# Binding along the strands of a Mycolicibacterium VOC domain

An arginine, set between an aspartate and a glutamate, stands out on the first strand of our target, a VOC domain-containing protein from Mycolicibacterium. Much of the surrounding site is hydrophobic, and its strands offer backbone hydrogen bonds to a partner, here a 76-residue minibinder.

Target sequence: MPVAVDLRELTLFVSDVDATARFYEAIGLALFCIEEPEHPRHYDGELGLQLWPATARRPVSSVQLGFVVEDIPAAA

Starting binder: SPPLELTIRRTADGGLLIRADANALLIRNVDGRAVATILSSRDPRVRFEIRQRGRDAIVDIRADDQAVQVTARARN

Structure prediction before any mutation:
């Protein structure tokens, strides 16, 4: 597949990283909370998903994502 | 404010089609680089800002005060 592109990171800036992480975990994505001294609390997850707190703007309400998982076929 | 509806789907030629509400952008492998092209700008509330970083395409998607970032890399 030499002509393809890969999604490397999808970063969402959200008002509540914990609540958003619970939402994506409930639909089946594994996410891991990262706490480092020089970074705000955020999540790193499957499919390159990252959840970061909104930093320069008022909190956004939400983002609805379509599935990007091409390697898992739907049941026929 | 309504949530930003974002879908990411793989195209038949191995690219990534990103839809953000009524706007659309396509990322394709062009000579080993991820190159983003805006396909639709019907909704002026949604803006795409495209940057090239080496082989990567970085797309900032903004709608009102909402922000999402997508990073894609051309596969060899």
């Amino acid at each position: 597949m030499p002509v393809a592109v890969d999604l490397r990171e999808l970063t969402l800036f959200v008002s509540d990283v914990d609540a958003t992480a619970r939402f994506y975990e409930a639909i089946g994505l594994a996410l891991f909370c990262i706490e480092e001294p020089e970074h705000p609390r955020h999540y790193d997850g499957e499919l390159g998903l990252q959840l970061w707190p909104a930093t320069a703007r008022r909190p956004v309400s939400s983002v609805q994502l379509g599935f990007v998982v091409e390697d898992i076929p739907a049941a026929a | 404010s309504p949530p930003l509806e974002l879908t990411i789907r793989r195209t038949a030629d191995g690219g990534l089609l990103i839809r953000a509400d009524a706007n659309a952008l396509l990322i394709r492998n062009v000579d080993g680089r991820a190159v983003a092209t805006i396909l639709s700008s019907r909704d002026p509330r949604v803006r795409f800002e495209i940057r090239q970083r080496g082989r990567d395409a970085i797309v900032d998607i903004r709608a009102d005060d909402q922000a999402v970032q997508v990073t894609a890399r051309a596969r060899n």

All structures and binding outcomes here are computed predictions, not laboratory measurements. Each mutant is made from, and compared with, the best design so far, called the reference. Target residues are always labelled as such; all others belong to the binder.

## 1. R9->E and I27->L

R9, on the binder's first strand, has no steady target contact, while I27, on strand 3, packs against target V5. The pair of mutations is predicted to boost binding, and this mutant becomes the reference.

E9 only grazes target V69, and L27 loosens its contact with target V5. Neighbouring I8, however, gains a backbone hydrogen bond to target V69, so the benefit may lie in better strand pairing.

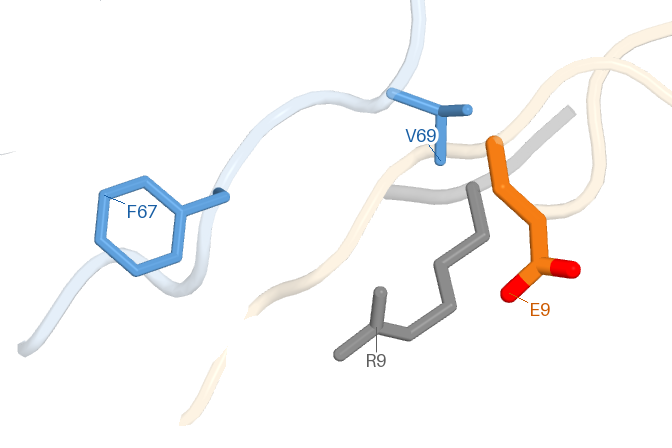
R9->E near target F67 and V69, with the old side chain gray, the new one orange and target residues blue. Dashes in these pictures mark polar contacts in a single prediction; the discussion ignores those that don't recur across predictions.

## 2. I8->M, D64->G and T71->F

I8 packs on target L7 and bonds to the backbone of target V69. Loop residue D64 has no steady contact. T71, on strand 7, pairs with the backbone of target R8 and E9 and leans on that arginine. Together the mutations are predicted to diminish binding.

No reliable binding mode emerges. Methionine may hold the strand less well than branched isoleucine, but the three effects cannot be separated.

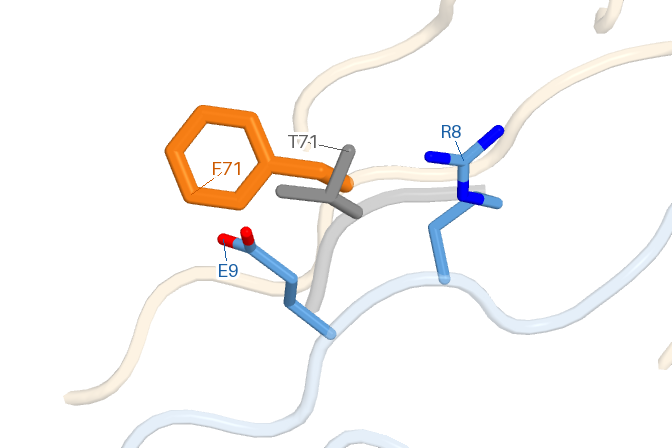
T71->F overlaid on the reference pose, beside target R8 and E9.

## 3. A12->R, A67->V and Q69->P

Loop residue A12 brushes target P2. On strand 7, A67 lies loosely near target T11 and F13, and Q69 makes a backbone hydrogen bond with target T11. Predicted binding gets a boost, and all three mutations carry forward.

R12 and V67 remain peripheral. P69 keeps the hydrogen bond, necessarily through its carbonyl, and adds packing on target T11 and F13; its nonpolar ring plausibly suits this patch. V68 gains contact with target L10, although I8 loses its bond to target V69.

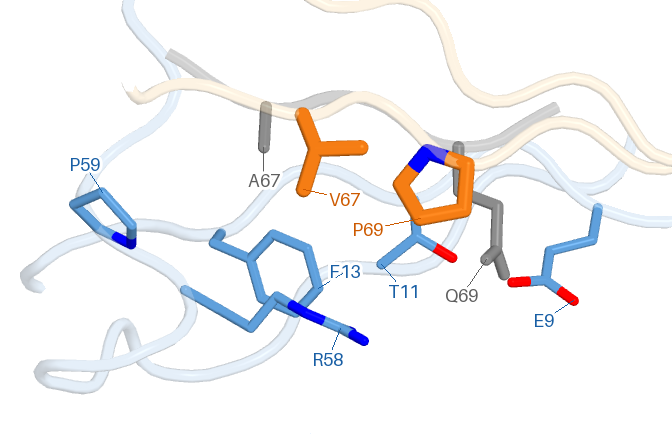
Q69->P and A67->V with target E9, T11, F13, R58 and P59.

## 4. L27->I, R28->E and P69->Q

L27 and R28 only skim target V5, whereas P69 sits against target T11 and F13. This combination is predicted to diminish binding sharply.

The binder shifts: Q69 now pairs with target L65 and F67, and I27 and E28 lie near target I72. The proline may help fix the strand register, though it is not changed alone.

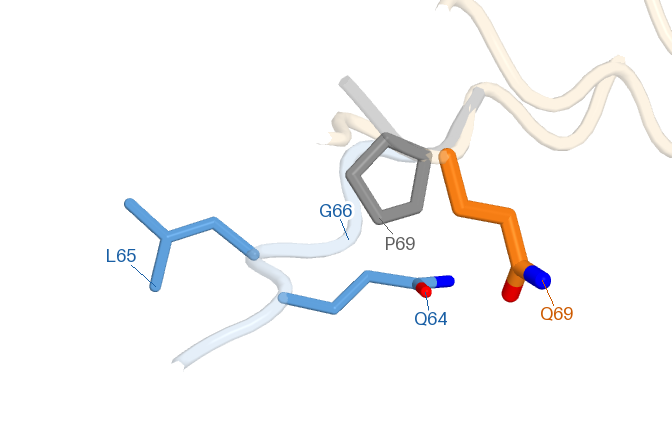
P69->Q near target Q64, L65 and G66, with the old binder overlaid on the mutant's pose.

## 5. E9->N, D13->V and V68->N

E9 rests on target V68 and E70, despite sharing the latter's charge. Loop residue D13 is marginal, near target P2 and V3, and V68 packs on target L10 and L12. The prediction is greatly diminished binding.

The mutant has no dependable pose. Placing a polar amide against leucines is a likely cost.

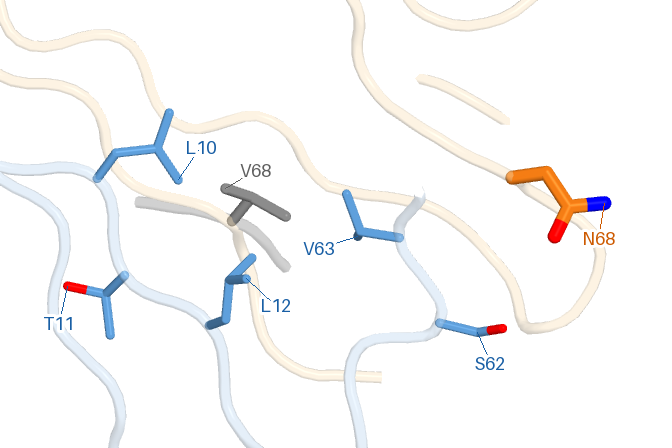
V68->N overlaid on the reference pose, among target L10, T11, L12, S62 and V63.

## 6. D65->N, V68->E and R75->E

Loop residue D65 grazes target P59, and V68 covers target L10 and L12. R75 pairs with the backbone of target A4 and forms a salt bridge with target D6. Again, binding is predicted to diminish steeply.

N65 has no steady contact, E68 leaves the leucines for target S61 and V63, and P69 loses its bond to target T11. E75 keeps its backbone bond but puts a negative charge beside target D6. Both lost hydrophobic packing and repulsion probably contribute.

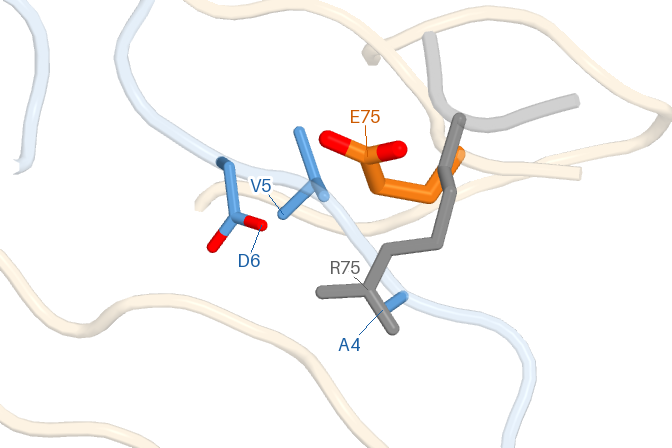
R75->E beside target A4, V5 and D6.

## 7. D56->P and R75->Y

Both original residues form salt bridges: D56, on strand 6, with target R8, and R75 with target D6. Replacing them is predicted to diminish binding severely.

No trustworthy pose is found. Neither new side chain supplies a charge, and proline may also disrupt the binder's own sheet.

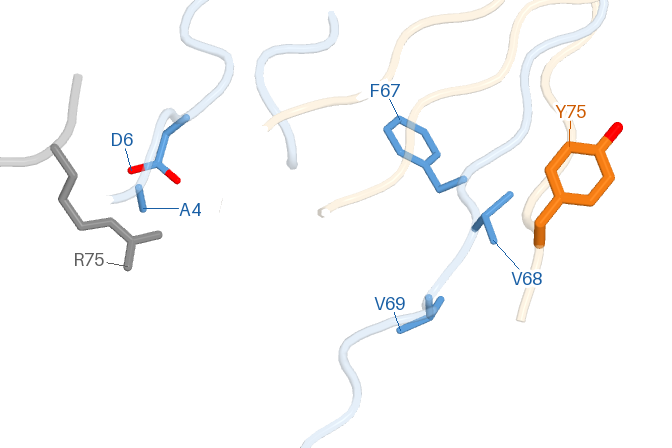
R75->Y overlaid on the reference pose, with target A4, D6, F67, V68 and V69.

## 8. G14->F and D56->Q

G14, on strand 2, makes a backbone hydrogen bond with target V5, while D56 pairs its charge with target R8. Modelled binding is much diminished.

F14 keeps the bond and packs on target A4, but N29 loses its hydrogen bond to that alanine, perhaps through crowding. Neutral Q56 hardly reaches target R8. An added contact need not repay the ones lost.

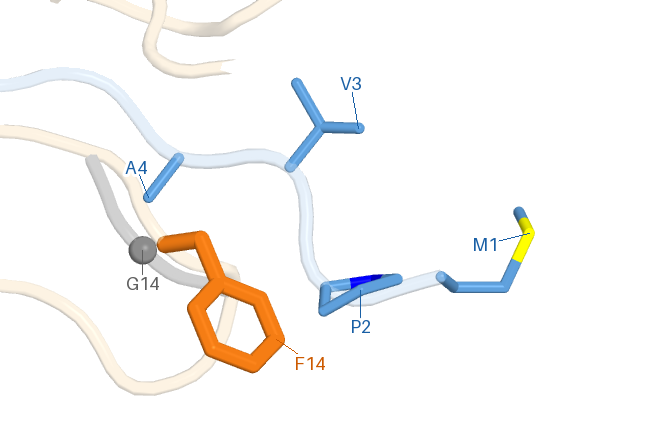
G14->F beside target M1, P2, V3 and A4.

## 9. L6->F and A72->K

L6 packs on target V63 and L65 and pairs with the backbone of target Q64 and G66. A72 lightly contacts target residues V5 through R8. The mutations are predicted to diminish binding heavily.

The complex cannot be placed with confidence. Phenylalanine may fit the leucine's space poorly, and lysine brings bulk and positive charge near target R8.

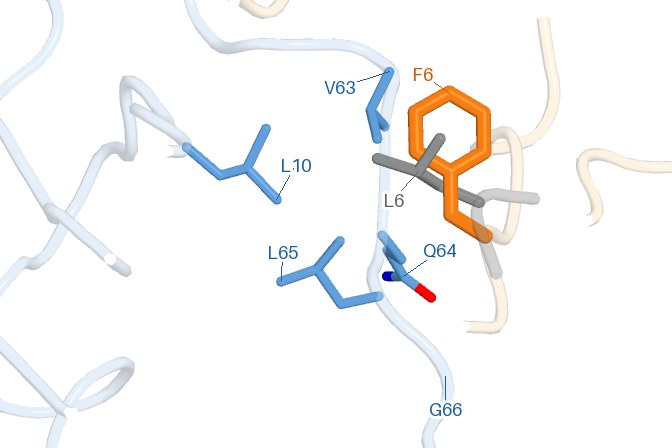
L6->F with target L10, V63, Q64, L65 and G66.

## 10. L6->N and A34->V

L6 lies on target V63 and L65, and A34, on strand 4, packs on target V5. Here too, expected binding diminishes by a wide margin.

There is no convincing pose. Asparagine gives up hydrophobic surface, and valine may crowd target V5. Both replacements of L6 are consistent with a preference for a medium aliphatic side chain, though neither is tested alone.

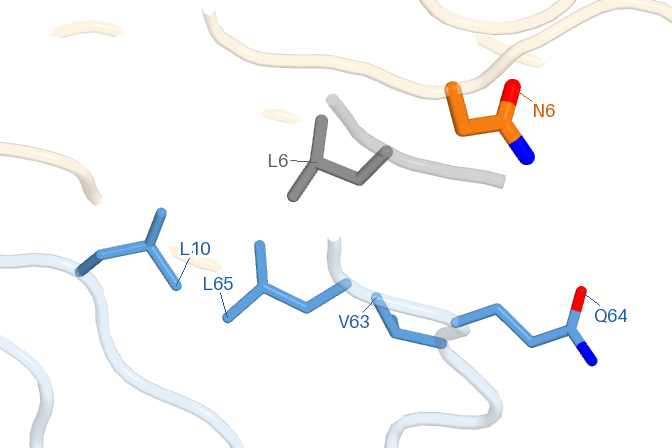
L6->N overlaid on the reference pose, with target L10, V63, Q64 and L65.

## 11. L27->I and V67->G

Both original contacts are light: L27 with target V5, and V67 with target T11, F13, R58 and S61. A large drop in binding is predicted.

I27 still skims target V5, but G67 has no steady contact. Q66 stops packing on target S61 and S62, and P69 loses its bond to target T11. Flexible glycine may loosen this stretch of strand.

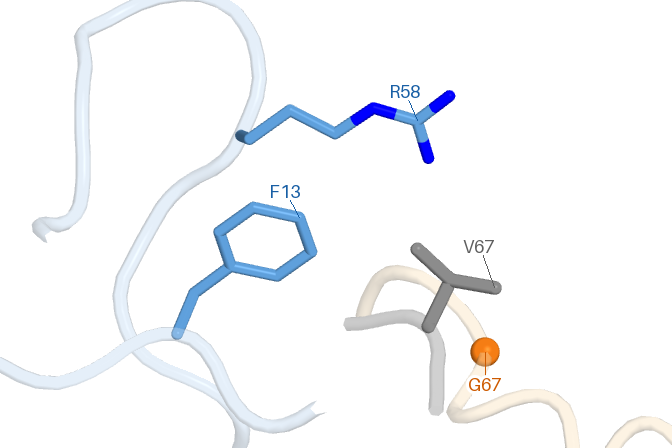
V67->G near target F13 and R58.

## 12. E9->R, V67->L and P69->Q

E9 touches target V68 and E70, V67 grazes target F13, and P69 packs on target T11 and F13. This mutant is predicted to diminish binding.

R9 removes the clash of charges, and L67 packs on target F13. But Q69 retains only the backbone bond, and V68 and V70 come away from target L10. As in mutant 4, losing the proline accompanies poorer packing nearby.

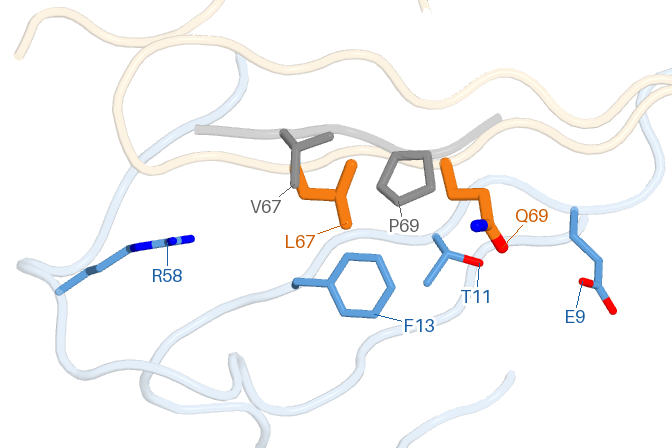
P69->Q and V67->L with target E9, T11, F13 and R58.

## 13. I50->V and T71->F

I50, on strand 5, has no steady target contact. T71 pairs with target R8 and E9 and packs on the arginine. The computed result is a boost in binding, giving a new reference.

V50 stays out of the interface. F71 keeps the backbone bonds and packs on both target side chains, whose methylene groups can support an aromatic ring. That is the likelier source of the gain, and it suggests F71 alone does not explain mutant 2.

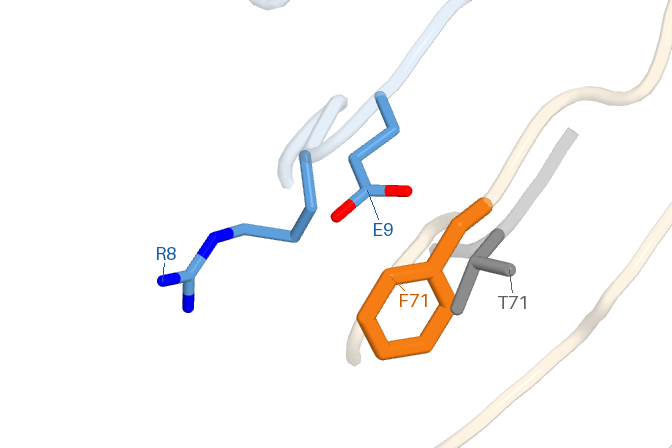
T71->F beside target R8 and E9.

## 14. T7->I and A72->P

T7 packs on target G66, and A72 lies loosely along target V5, D6 and R8. The pair is predicted to diminish binding.

Local contacts change little, yet V68 leaves target L10 and L12, and P69 loses its bond to target T11. Proline at 72 may distort the strand, so its usefulness seems to depend on position.

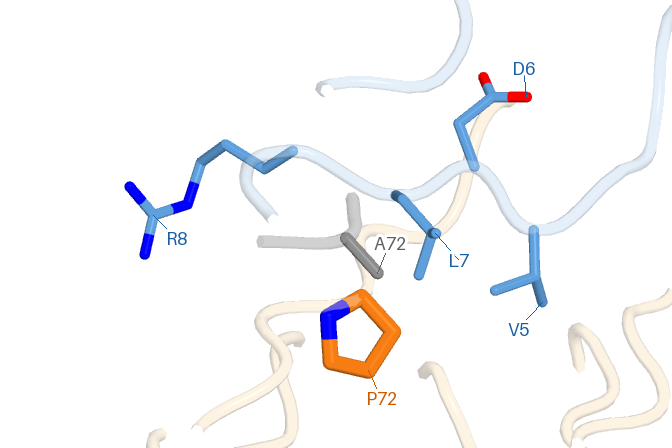
A72->P along target V5, D6, L7 and R8.

## 15. L16->F, N29->Q and Q66->I

L16 packs on target V5 and L7. N29 packs on target V3 and A4 and hydrogen-bonds to the alanine's backbone; Q66 likewise bonds to target S62. Predicted binding diminishes drastically.

No pose is credible. Larger side chains at 16 and 29 may disturb a close fit, and isoleucine cannot make a side-chain hydrogen bond.

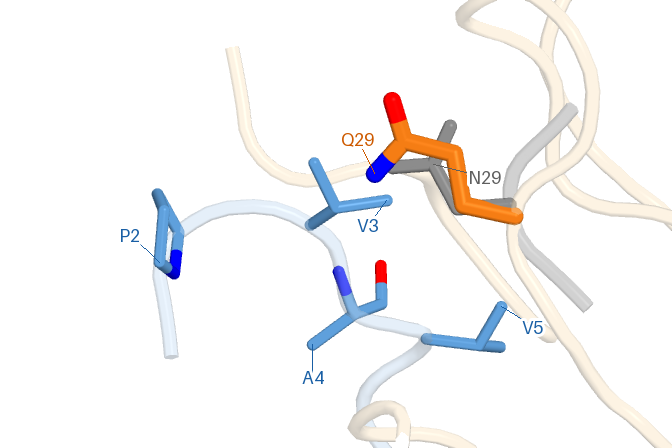
N29->Q overlaid on the reference pose, with target P2, V3, A4 and V5.

## 16. E5->D, T7->R and D64->G

E5 brushes target Q64, T7 packs on target G66, and D64 has no steady contact. These mutations are predicted to boost binding and are kept.

D5 and R7 touch the same partners, and G64 still has none. R75 trades packing on target A4 for target D6, and I8 leaves target L7. The contacts do not explain the gain. With G64 also tolerated, I8->M becomes the main suspect in mutant 2.

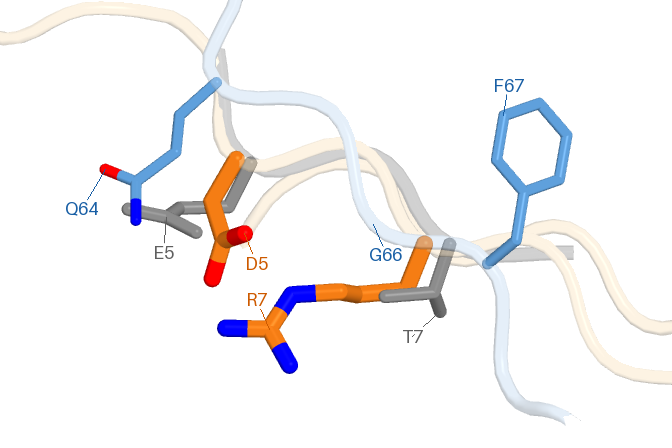
T7->R and E5->D near target Q64, G66 and F67.

## What the target asks of a binder

Mutant 16 is the best design overall, combining the mutations of mutants 1, 3, 13 and 16. It has a confidently modelled interface and is predicted to bind far better than the start.

Final binder: SPPLDLRIERTRDGGLLIRADANALLLRNVDGRAVATILSSRDPRVRFEVRQRGRDAIVDIRAGDQVVPVFARARN

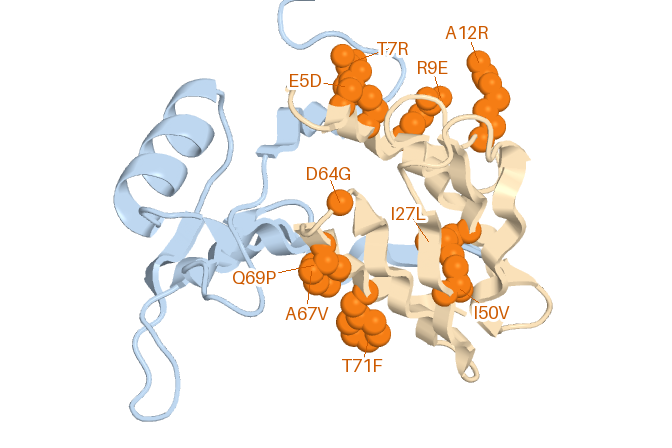
The final complex, with the target pale blue, the binder pale orange and side chains that differ from the start as orange spheres.

The predictions favor backbone pairing on two fronts: binder strand 1 along target S62 to V68, and strand 7 along target A4 to T11. They favor aliphatic side chains at L6, I8, L16 and V68, facing the target's valines and leucines. Proline suits position 69, against target T11 and F13, and an aromatic ring suits 71, over target R8 and E9.

Among polar contacts, the models favor R10 and R75 bridging to target D6, and N29 and Q66 bonding to the target backbone. An acid at 56 also seems worth keeping, although its bridge to target R8 is not among the final design's main contacts.

The predictions argue against polar residues at 6 or 68, added bulk at 6, 14 or 16, an acid at 75, glycine at 67, and proline at 56 or 72. Because every mutant carries several mutations, each of these preferences remains an inference.